A lone tryptophan, the only one in the target chain, sits on a helix near the chain's start and offers a binder a broad aromatic face. The target is phenylethanolamine N-methyltransferase from the fish Sinocyclocheilus anshuiensis, possibly one domain of it. The binder is a 76-residue miniprotein. Structures and binding effects alike are computed here; none has been measured.

Target sequence: ISSAWAEKATRLRSVVSDVLPVDVHQSFPLSPEFLPPSGADCLVSSFCLESVSHDLLSFNHALGHISSLLKKGGYLLLIGALGESFYMGAPGLYIPVVPLDESQVCASLKASGYELLQLCIYHLPPDMKVGVDDVTAVFFAKAKKV
Starting binder sequence: MEETLLELVLDLADELEEAAEKGDFKEMLKILKLFSDIAGDDSDDIQVLIKFKDEESDDKVFVIINFGNFFLSRFS

The two are predicted to dock like this:
């Protein structure tokens, strides 16, 4: 067991107050009663926006919707897939999605009012892409809402 | 507390960046699984986790938006 990670997981679970279903294509994905008036201090999104968006416009709208939850000066940690044109949501069910590249991610973040602080790319080995999607890389972005 | 929740999340983000730079995909998956596991186990729902600090007043709030466990199954 990875002791440092287990301790961090236990601490995070111990401070969770709400787990709620959301739709990031809604203008206010979370009811204001769950947030202070200025918004959240930190927003972490993993593999959501590009997986529920069929084109760049939809991706940018979803990014804007979740960004409204974040206070000015707050941090966005955005993790997602690059080069993904589809994924298989169920046997035989292929979901078309936006195949983002690095420059599009950067442009989308700047257009949504972020200062990009870090961007990292992990290129997937070819043998990991059998049968369920065509993802080529994973990105990690840390950005500050300006 | 030596580490606030914000600092913990940012530390995990820094560790994810380090794993990506080293090409250590197993470490990347472990970090991503931590975020996924916090939000619960529902592959069809996008879930939001909210923390309210209850020590004196609610002054810090985190939102974690997760696509459930679906992502992790794509990299097996």
């Amino acid at each position: 067991i990875s002791s440092a990670w287990a301790e961090k997981a236990t601490r995070l679970r111990s401070v969770v107050s709400d787990v709620l279903p959301v739709d990031v294509h809604q203008s206010f994905p979370l009811s204001p009663e769950f947030l202070p008036p200025s918004g959240a201090d930190c927003l972490v999104s993993s593999f959501c926006l590009e997986s529920v968006s069929h084109d760049l416009l939809s991706f940018n709208h979803a990014l804007g919707h979740i960004s409204s939850l974040l206070k000015k000066g707050g941090y966005l940690l955005l993790i997602g897939a690059l080069g993904e044109s589809f994924y298989m949501g169920a046997p035989g069910l292929y979901i078309p999605v936006v195949p983002l590249d690095e420059s599009q991610v950067c442009a989308s973040l700047k257009a949504s009012g972020y200062e990009l602080l870090q961007l990292c790319i992990y290129h997937l080995p070819p043998d990991m892409k059998v049968g369920v999607d065509d993802v080529t890389a994973v990105f990690f972005a840390k950005a500050k809402k300006v | 507390m030596e580490e606030t929740l914000l600092e913990l999340v940012l530390d995990l983000a820094d560790e994810l960046e380090e794993a990506a730079e080293k090409g250590d995909f197993k470490e990347m998956l472990k970090i991503l699984k931590l975020f996924s596991d916090i939000a619960g186990d529902d592959s069809d729902d996008i879930q939001v986790l909210i923390k309210f600090k209850d020590e004196e007043s609610d002054d810090k709030v985190f939102v974690i938006i997760n696509f459930g466990n679906f992502f992790l199954s794509r990299f097996s």

That tryptophan is W5. In the starting model, binder residues L12, K30, I31 and L34 pack against it. Binder strand 2 pairs with the target strand around C42 to S46, while binder D14 and E15 form salt bridges with target K142 and K8. Each variant changes the parent sequence, meaning the best-ranked design so far, and its substitutions are kept only if it ranks higher.

What does L49I do on the binder's first strand? In the parent sequence, L49 makes only marginal contact with target V16 and D18. The variant ranks level, so the parent sequence stays. I49 now pairs through its backbone with L20 and packs on V22 and L30, but the prediction shows no gain, perhaps because the two side chains are equally large and equally greasy.

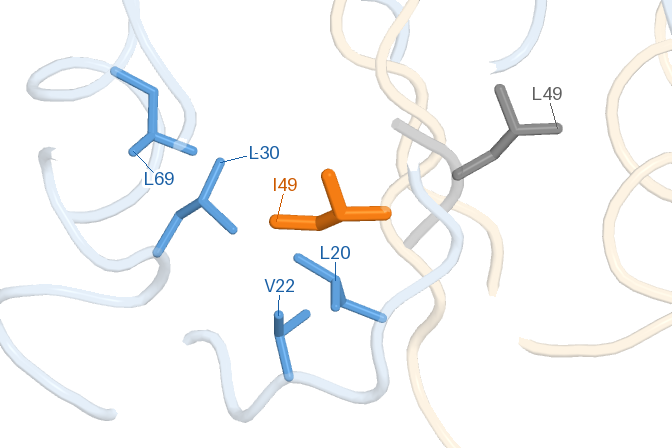
L49I on the binder, with the old side chain gray, the new one orange and target residues L20, V22, L30 and L69 blue. Here and below, any dashes link polar atoms that lie close in one sampled model; the description keeps to bonds found in a majority of the models.

Can helix 3 of the binder give up an arginine? This variant combines R74H with L6I on helix 1. R74 packs on target V132 and forms a salt bridge with D133; L6 has no steady contact. The modelled interface holds steady, and neither substitution is kept. H74 only grazes D133, and I6 still reaches nothing. The salt bridge may contribute little in this context, though a new hydrogen bond from binder E21 to target Q118 could mask a loss.

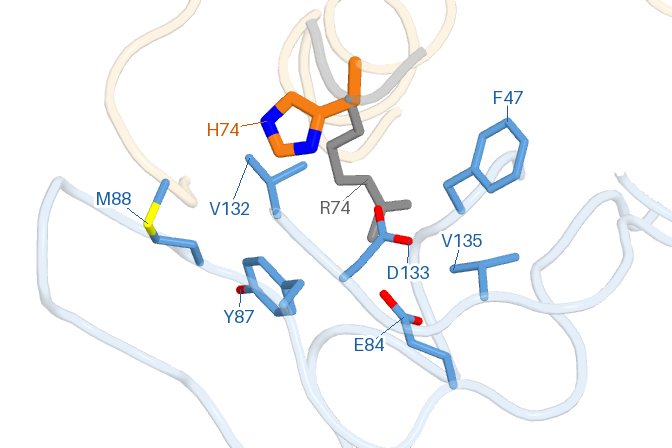
R74H on the binder, near target residues F47, E84, Y87, M88, V132, D133 and V135.

How much do size and shape matter at E17 and F62? The substitutions are E17D on helix 1, where E17 packs on target F140, and F62I on strand 2, where F62 packs on C42. The variant ranks about equal to the parent sequence, which remains in place. D17 packs on Q118 and C120 instead, while I62 stays on C42. Both substitutions preserve the basic character of the side chain, acidic or hydrophobic, which may be why little changes.

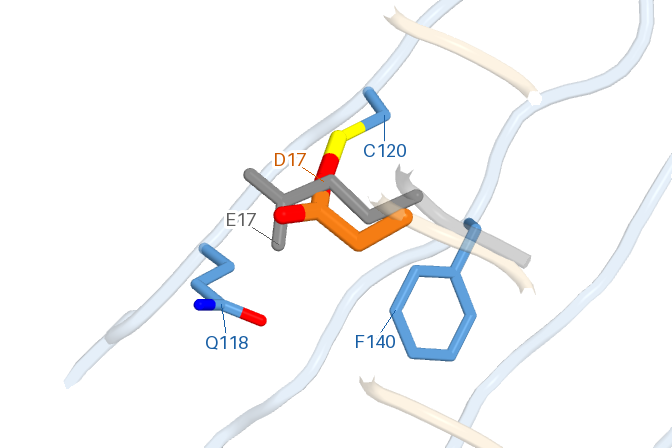
E17D on the binder, near target residues Q118, C120 and F140.

What if a buried-looking aromatic becomes a charge? F25K replaces a helix 2 phenylalanine that packs on target Y122, L124 and M128; N69H changes a loop residue with no steady contact. This variant is expected to be a far stronger binder, and both substitutions carry forward. K25 forms a salt bridge with D127 and still packs on M128. H69 hydrogen-bonds to E84 and packs on S51, Y87 and D133. Polar side chains probably suit these acidic neighbors, but the whole pose shifts, so the credit cannot be divided.

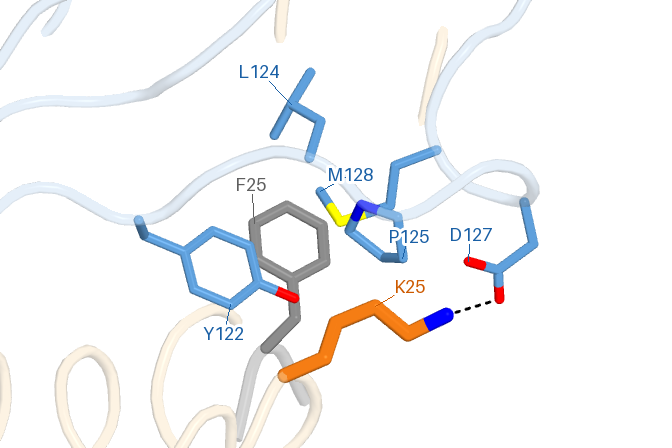
F25K on the binder, near target residues Y122, L124, P125, D127 and M128.

Does one extra carbon matter in a loop? D45E is tried with L49I. D45 lightly touches target P21; L49 now pairs with L20 and packs on V22 and L30. The variant ranks lower and is set aside. I49 keeps every one of those contacts, while E45 grazes G89 instead. L49I alone was neutral in an earlier parent sequence, so the longer acid is the likelier culprit, though this is not proven.

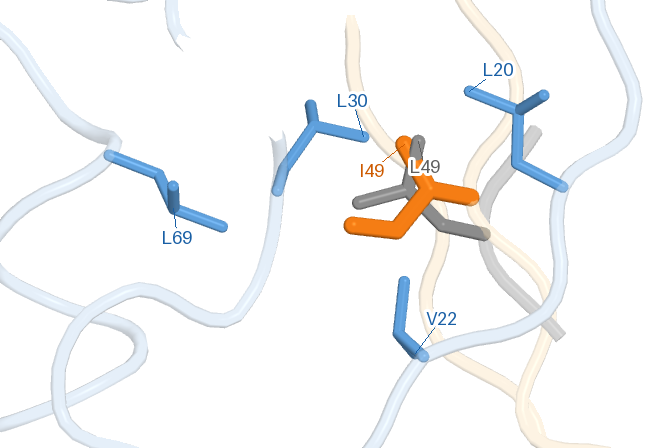
L49I on the binder, near target residues L20, V22, L30 and L69.

Would a polar ring serve in place of L8? L8H alters a helix 1 residue packed on target K8, R11 and L12, and K53R alters a strand 1 residue whose backbone pairs with V15. The modelled interface deteriorates, and the parent sequence stands. H8 hydrogen-bonds to the backbone of K8 and still packs on K8 and R11, but loses L12; R53 has no steady contact. Histidine's polarity may suit L12 poorly, yet K53R could share the blame.

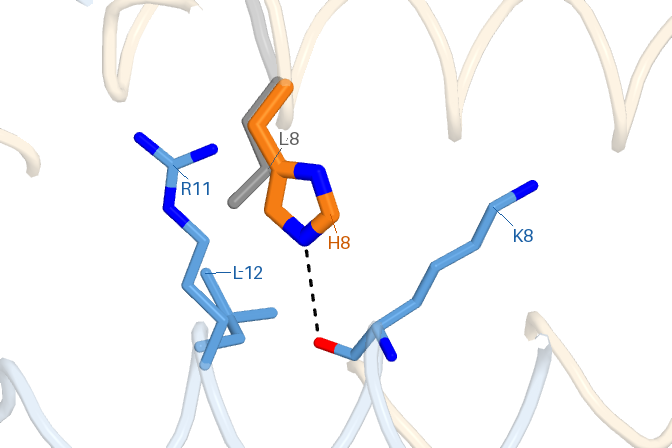
L8H on the binder, near target residues K8, R11 and L12.

How much side chain does helix 2 need at L32? L32A trims a residue that packs on target F47 and I79, while L49M changes the strand residue that pairs with L20 and packs on V22 and L30. The variant is expected to be a far weaker binder, and it is dropped. A32 touches nothing steadily, and M49 keeps only L30. Alanine is probably too small to cover F47 and I79, though L49M may also contribute.

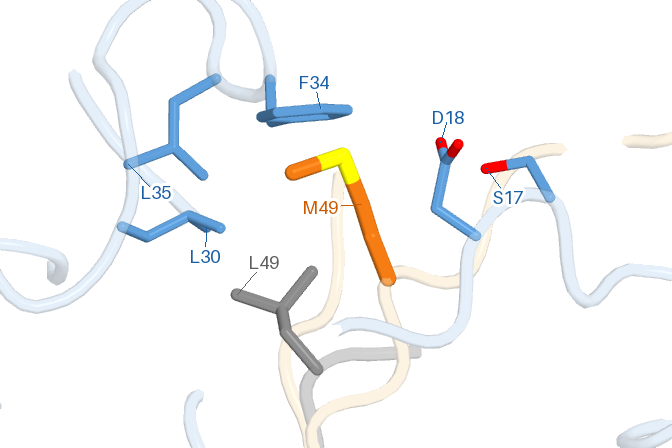
L49M on the binder, near target residues S17, D18, L30, F34 and L35.

Can F52 become charged if A13 grows? F52R replaces a strand 1 phenylalanine packed on target L12, V15 and V16; A13I enlarges a helix 1 residue that packs on L77. This variant ranks far lower, leaving the parent sequence as it was. R52 finds no steady contact, I13 barely meets C42 and L77, and the pose shifts. Arginine's charge likely fits that hydrophobic patch badly, but the two effects are not separated.

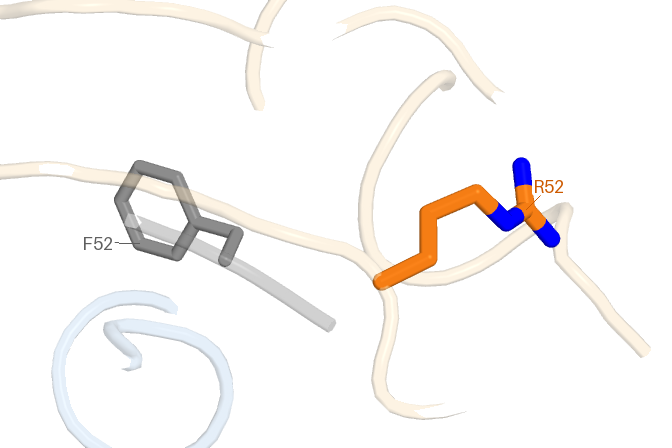
F52R on the binder, where no target residue lies close enough to be drawn.

Does K51 need its charge beside an aspartate? K51V is made alone on strand 1, where the K51 backbone bonds with target S17 and D18. The modelled interface improves, and V51 joins the parent sequence. The backbone pairing with both residues survives, and valine packs on D18. A compact, uncharged side chain may settle more easily here, although the contacts alone hardly explain the gain.

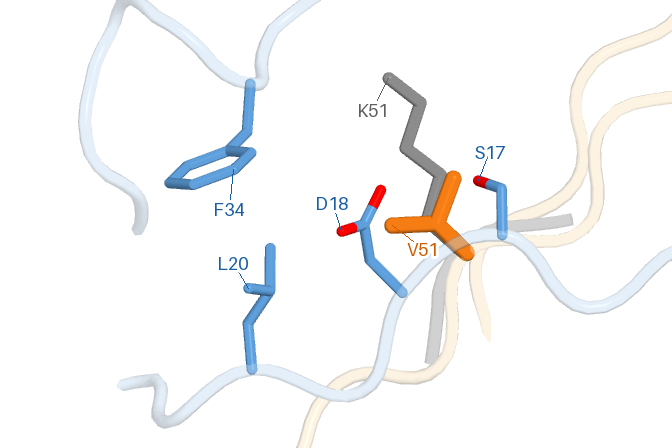
K51V on the binder, near target residues S17, D18, L20 and F34.

What can a large aromatic reach from A13? A13F is paired with K60T. A13 packs only on target L77; K60, on strand 2, packs on P36 and bonds through its backbone with D41 and C42. The variant ranks higher, and both substitutions are kept. F13 spreads over L77, I79, F140, A141 and K142, while T60 keeps its backbone bonds and adds A40. Phenylalanine's size probably helps cover this surface, even though L12, I31 and L34 lose their packing on W5. The share owed to K60T is unknown.

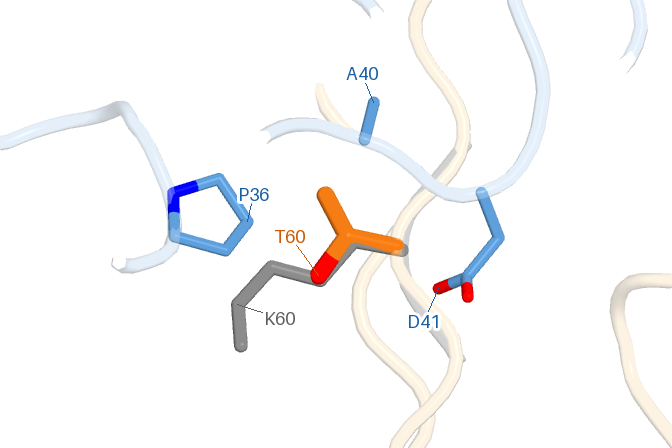
K60T on the binder, near target residues P36, A40 and D41.

Is there room for more bulk at A20? A20V enlarges a helix 1 residue packed on target F140, and I65L swaps a strand 2 residue that barely meets S46. No clear change is predicted, and the parent sequence stays. V20 gains Y122, and L65 behaves as I65 did. The added bulk may be offset by packing lost elsewhere, including L32 on F47.

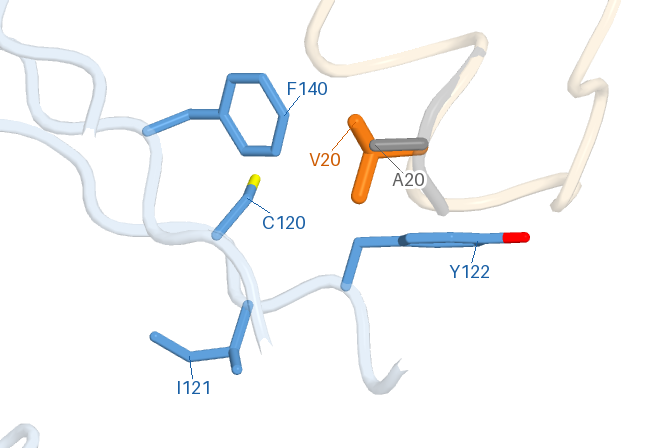
A20V on the binder, near target residues C120, I121, Y122 and F140.

Is the acid at E17 worth keeping? E17V removes a hydrogen bond to target Q118 from a residue that also packs on C120; D42K changes a helix 2 residue with no steady contact. This variant is expected to be a stronger binder, and both substitutions enter the parent sequence. V17 packs on Q118 and C120, and K42 packs on V16 and V19. Valine's lack of charge may suit C120 better, but the pair shares the credit.

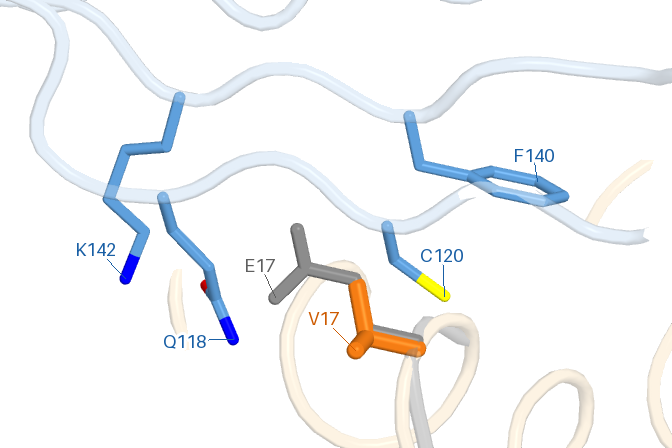
E17V on the binder, near target residues Q118, C120, F140 and K142.

Must F52 be aromatic? F52L tests a residue packed on target L12, V15 and V16, alongside I65L, whose isoleucine only brushes S46. The variant ranks about the same, so neither is adopted. L52 keeps all three contacts, and L65 brushes S46 and C48. Hydrophobic character, rather than an aromatic ring, seems to be what this patch requires.

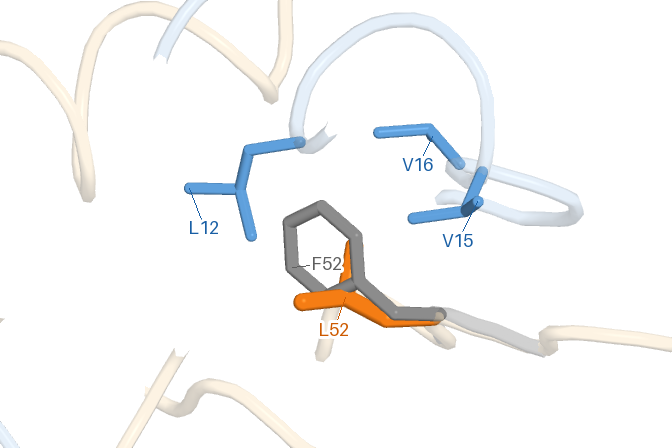
F52L on the binder, near target residues L12, V15 and V16.

Do E3 and F62 tolerate close relatives? E3Q removes a charge from a loop residue whose backbone bonds to target R11. F62L reshapes a strand 2 residue that packs on L30, L35, A40 and L69 and pairs with C42 and V44. The modelled interface is essentially unchanged, and the parent sequence remains. Q3 keeps its backbone bond; L62 keeps its contacts and adds L43. Leucine is probably hydrophobic enough for this pocket.

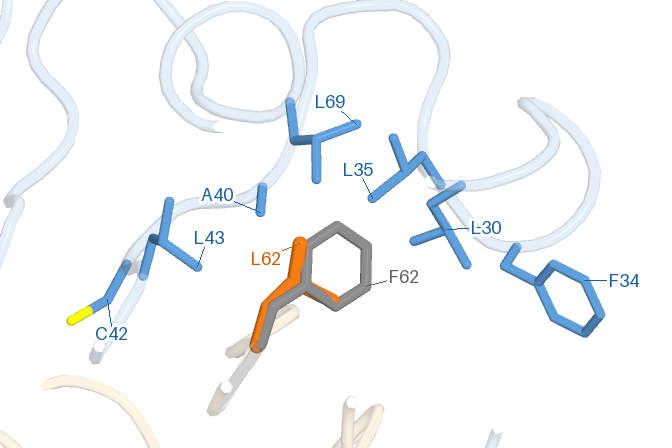
F62L on the binder, near target residues L30, F34, L35, A40, C42, L43 and L69.

Can the strands accept a smaller residue and a charged one? V51A shortens a residue that pairs with and packs on target S17 and D18. I64E replaces one that packs on V24, L43, C48 and I66 while pairing with V44 and S46. The variant is expected to be a weaker binder and is rejected. A51 packs only on D18; E64 keeps its pairing and hydrogen-bonds to S45, but loses V24, L43 and I66. A charge probably suits that greasy group poorly, though V51A may add to the loss.

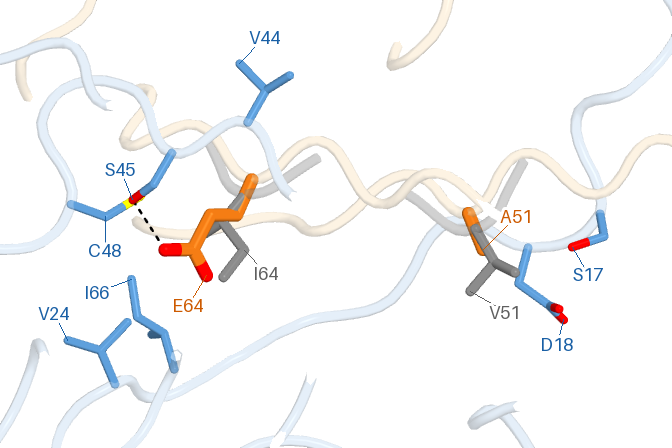
I64E and V51A on the binder, near target residues S17, D18, V24, V44, S45, C48 and I66.

Does L49I behave differently alone in this parent sequence? L49 pairs with target L20 and packs on V22 and L30. The variant ranks level, and leucine stays. I49 keeps those contacts and adds packing on L20, with no predicted benefit. The two similar aliphatic side chains again appear interchangeable.

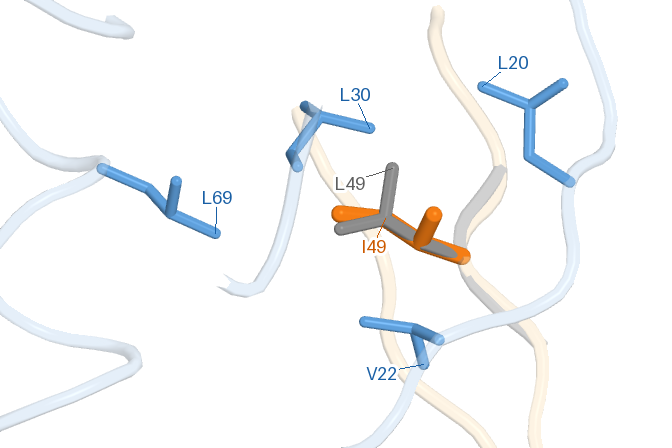
L49I on the binder, near target residues L20, V22, L30 and L69.

The best design overall is therefore the parent sequence carrying F25K, N69H, K51V, A13F, K60T, E17V and D42K. It is expected to be a far stronger binder than the starting design.

Final binder sequence: MEETLLELVLDLFDELVEAAEKGDKKEMLKILKLFSDIAGDKSDDIQVLIVFKDEESDDTVFVIINFGHFFLSRFS

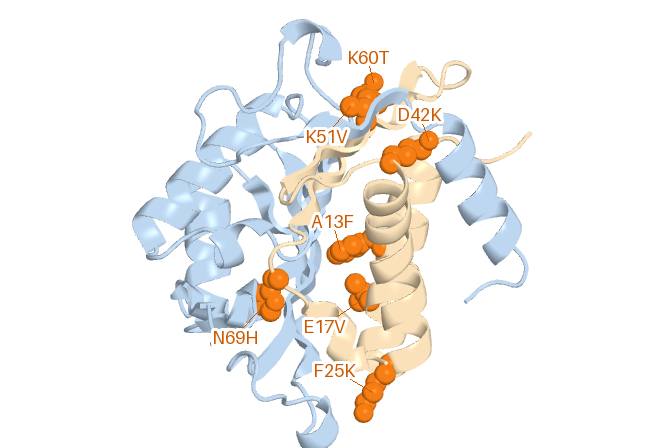
The whole modelled complex, target pale blue and binder pale orange, with side chains that differ from the start shown as orange spheres.

What does this target want from a binder? The predictions favor hydrophobic side chains on helix 2 at I31 and L34 against target W5, and at L32 against F47 and I79, where trimming to alanine coincides with a large loss. On the strands, F52, F62 and I64 face greasy target surface: leucine appears to serve at 52 and 62, while variants placing a charge at 52 or 64 rank lower. Backbone pairing with target S17 to V22 and C42 to S46 frames the interface, and a small hydrophobic residue at 51 is favored over lysine. On helix 1, a large aromatic at 13 and valine at 17 appear in improved variants, though each arrives with a partner. Charge looks useful where an opposite charge waits, as with K25 near D127, and H69 finds a polar partner in E84. The predictions advise against putting charge into the hydrophobic patches or shrinking the side chains that fill them.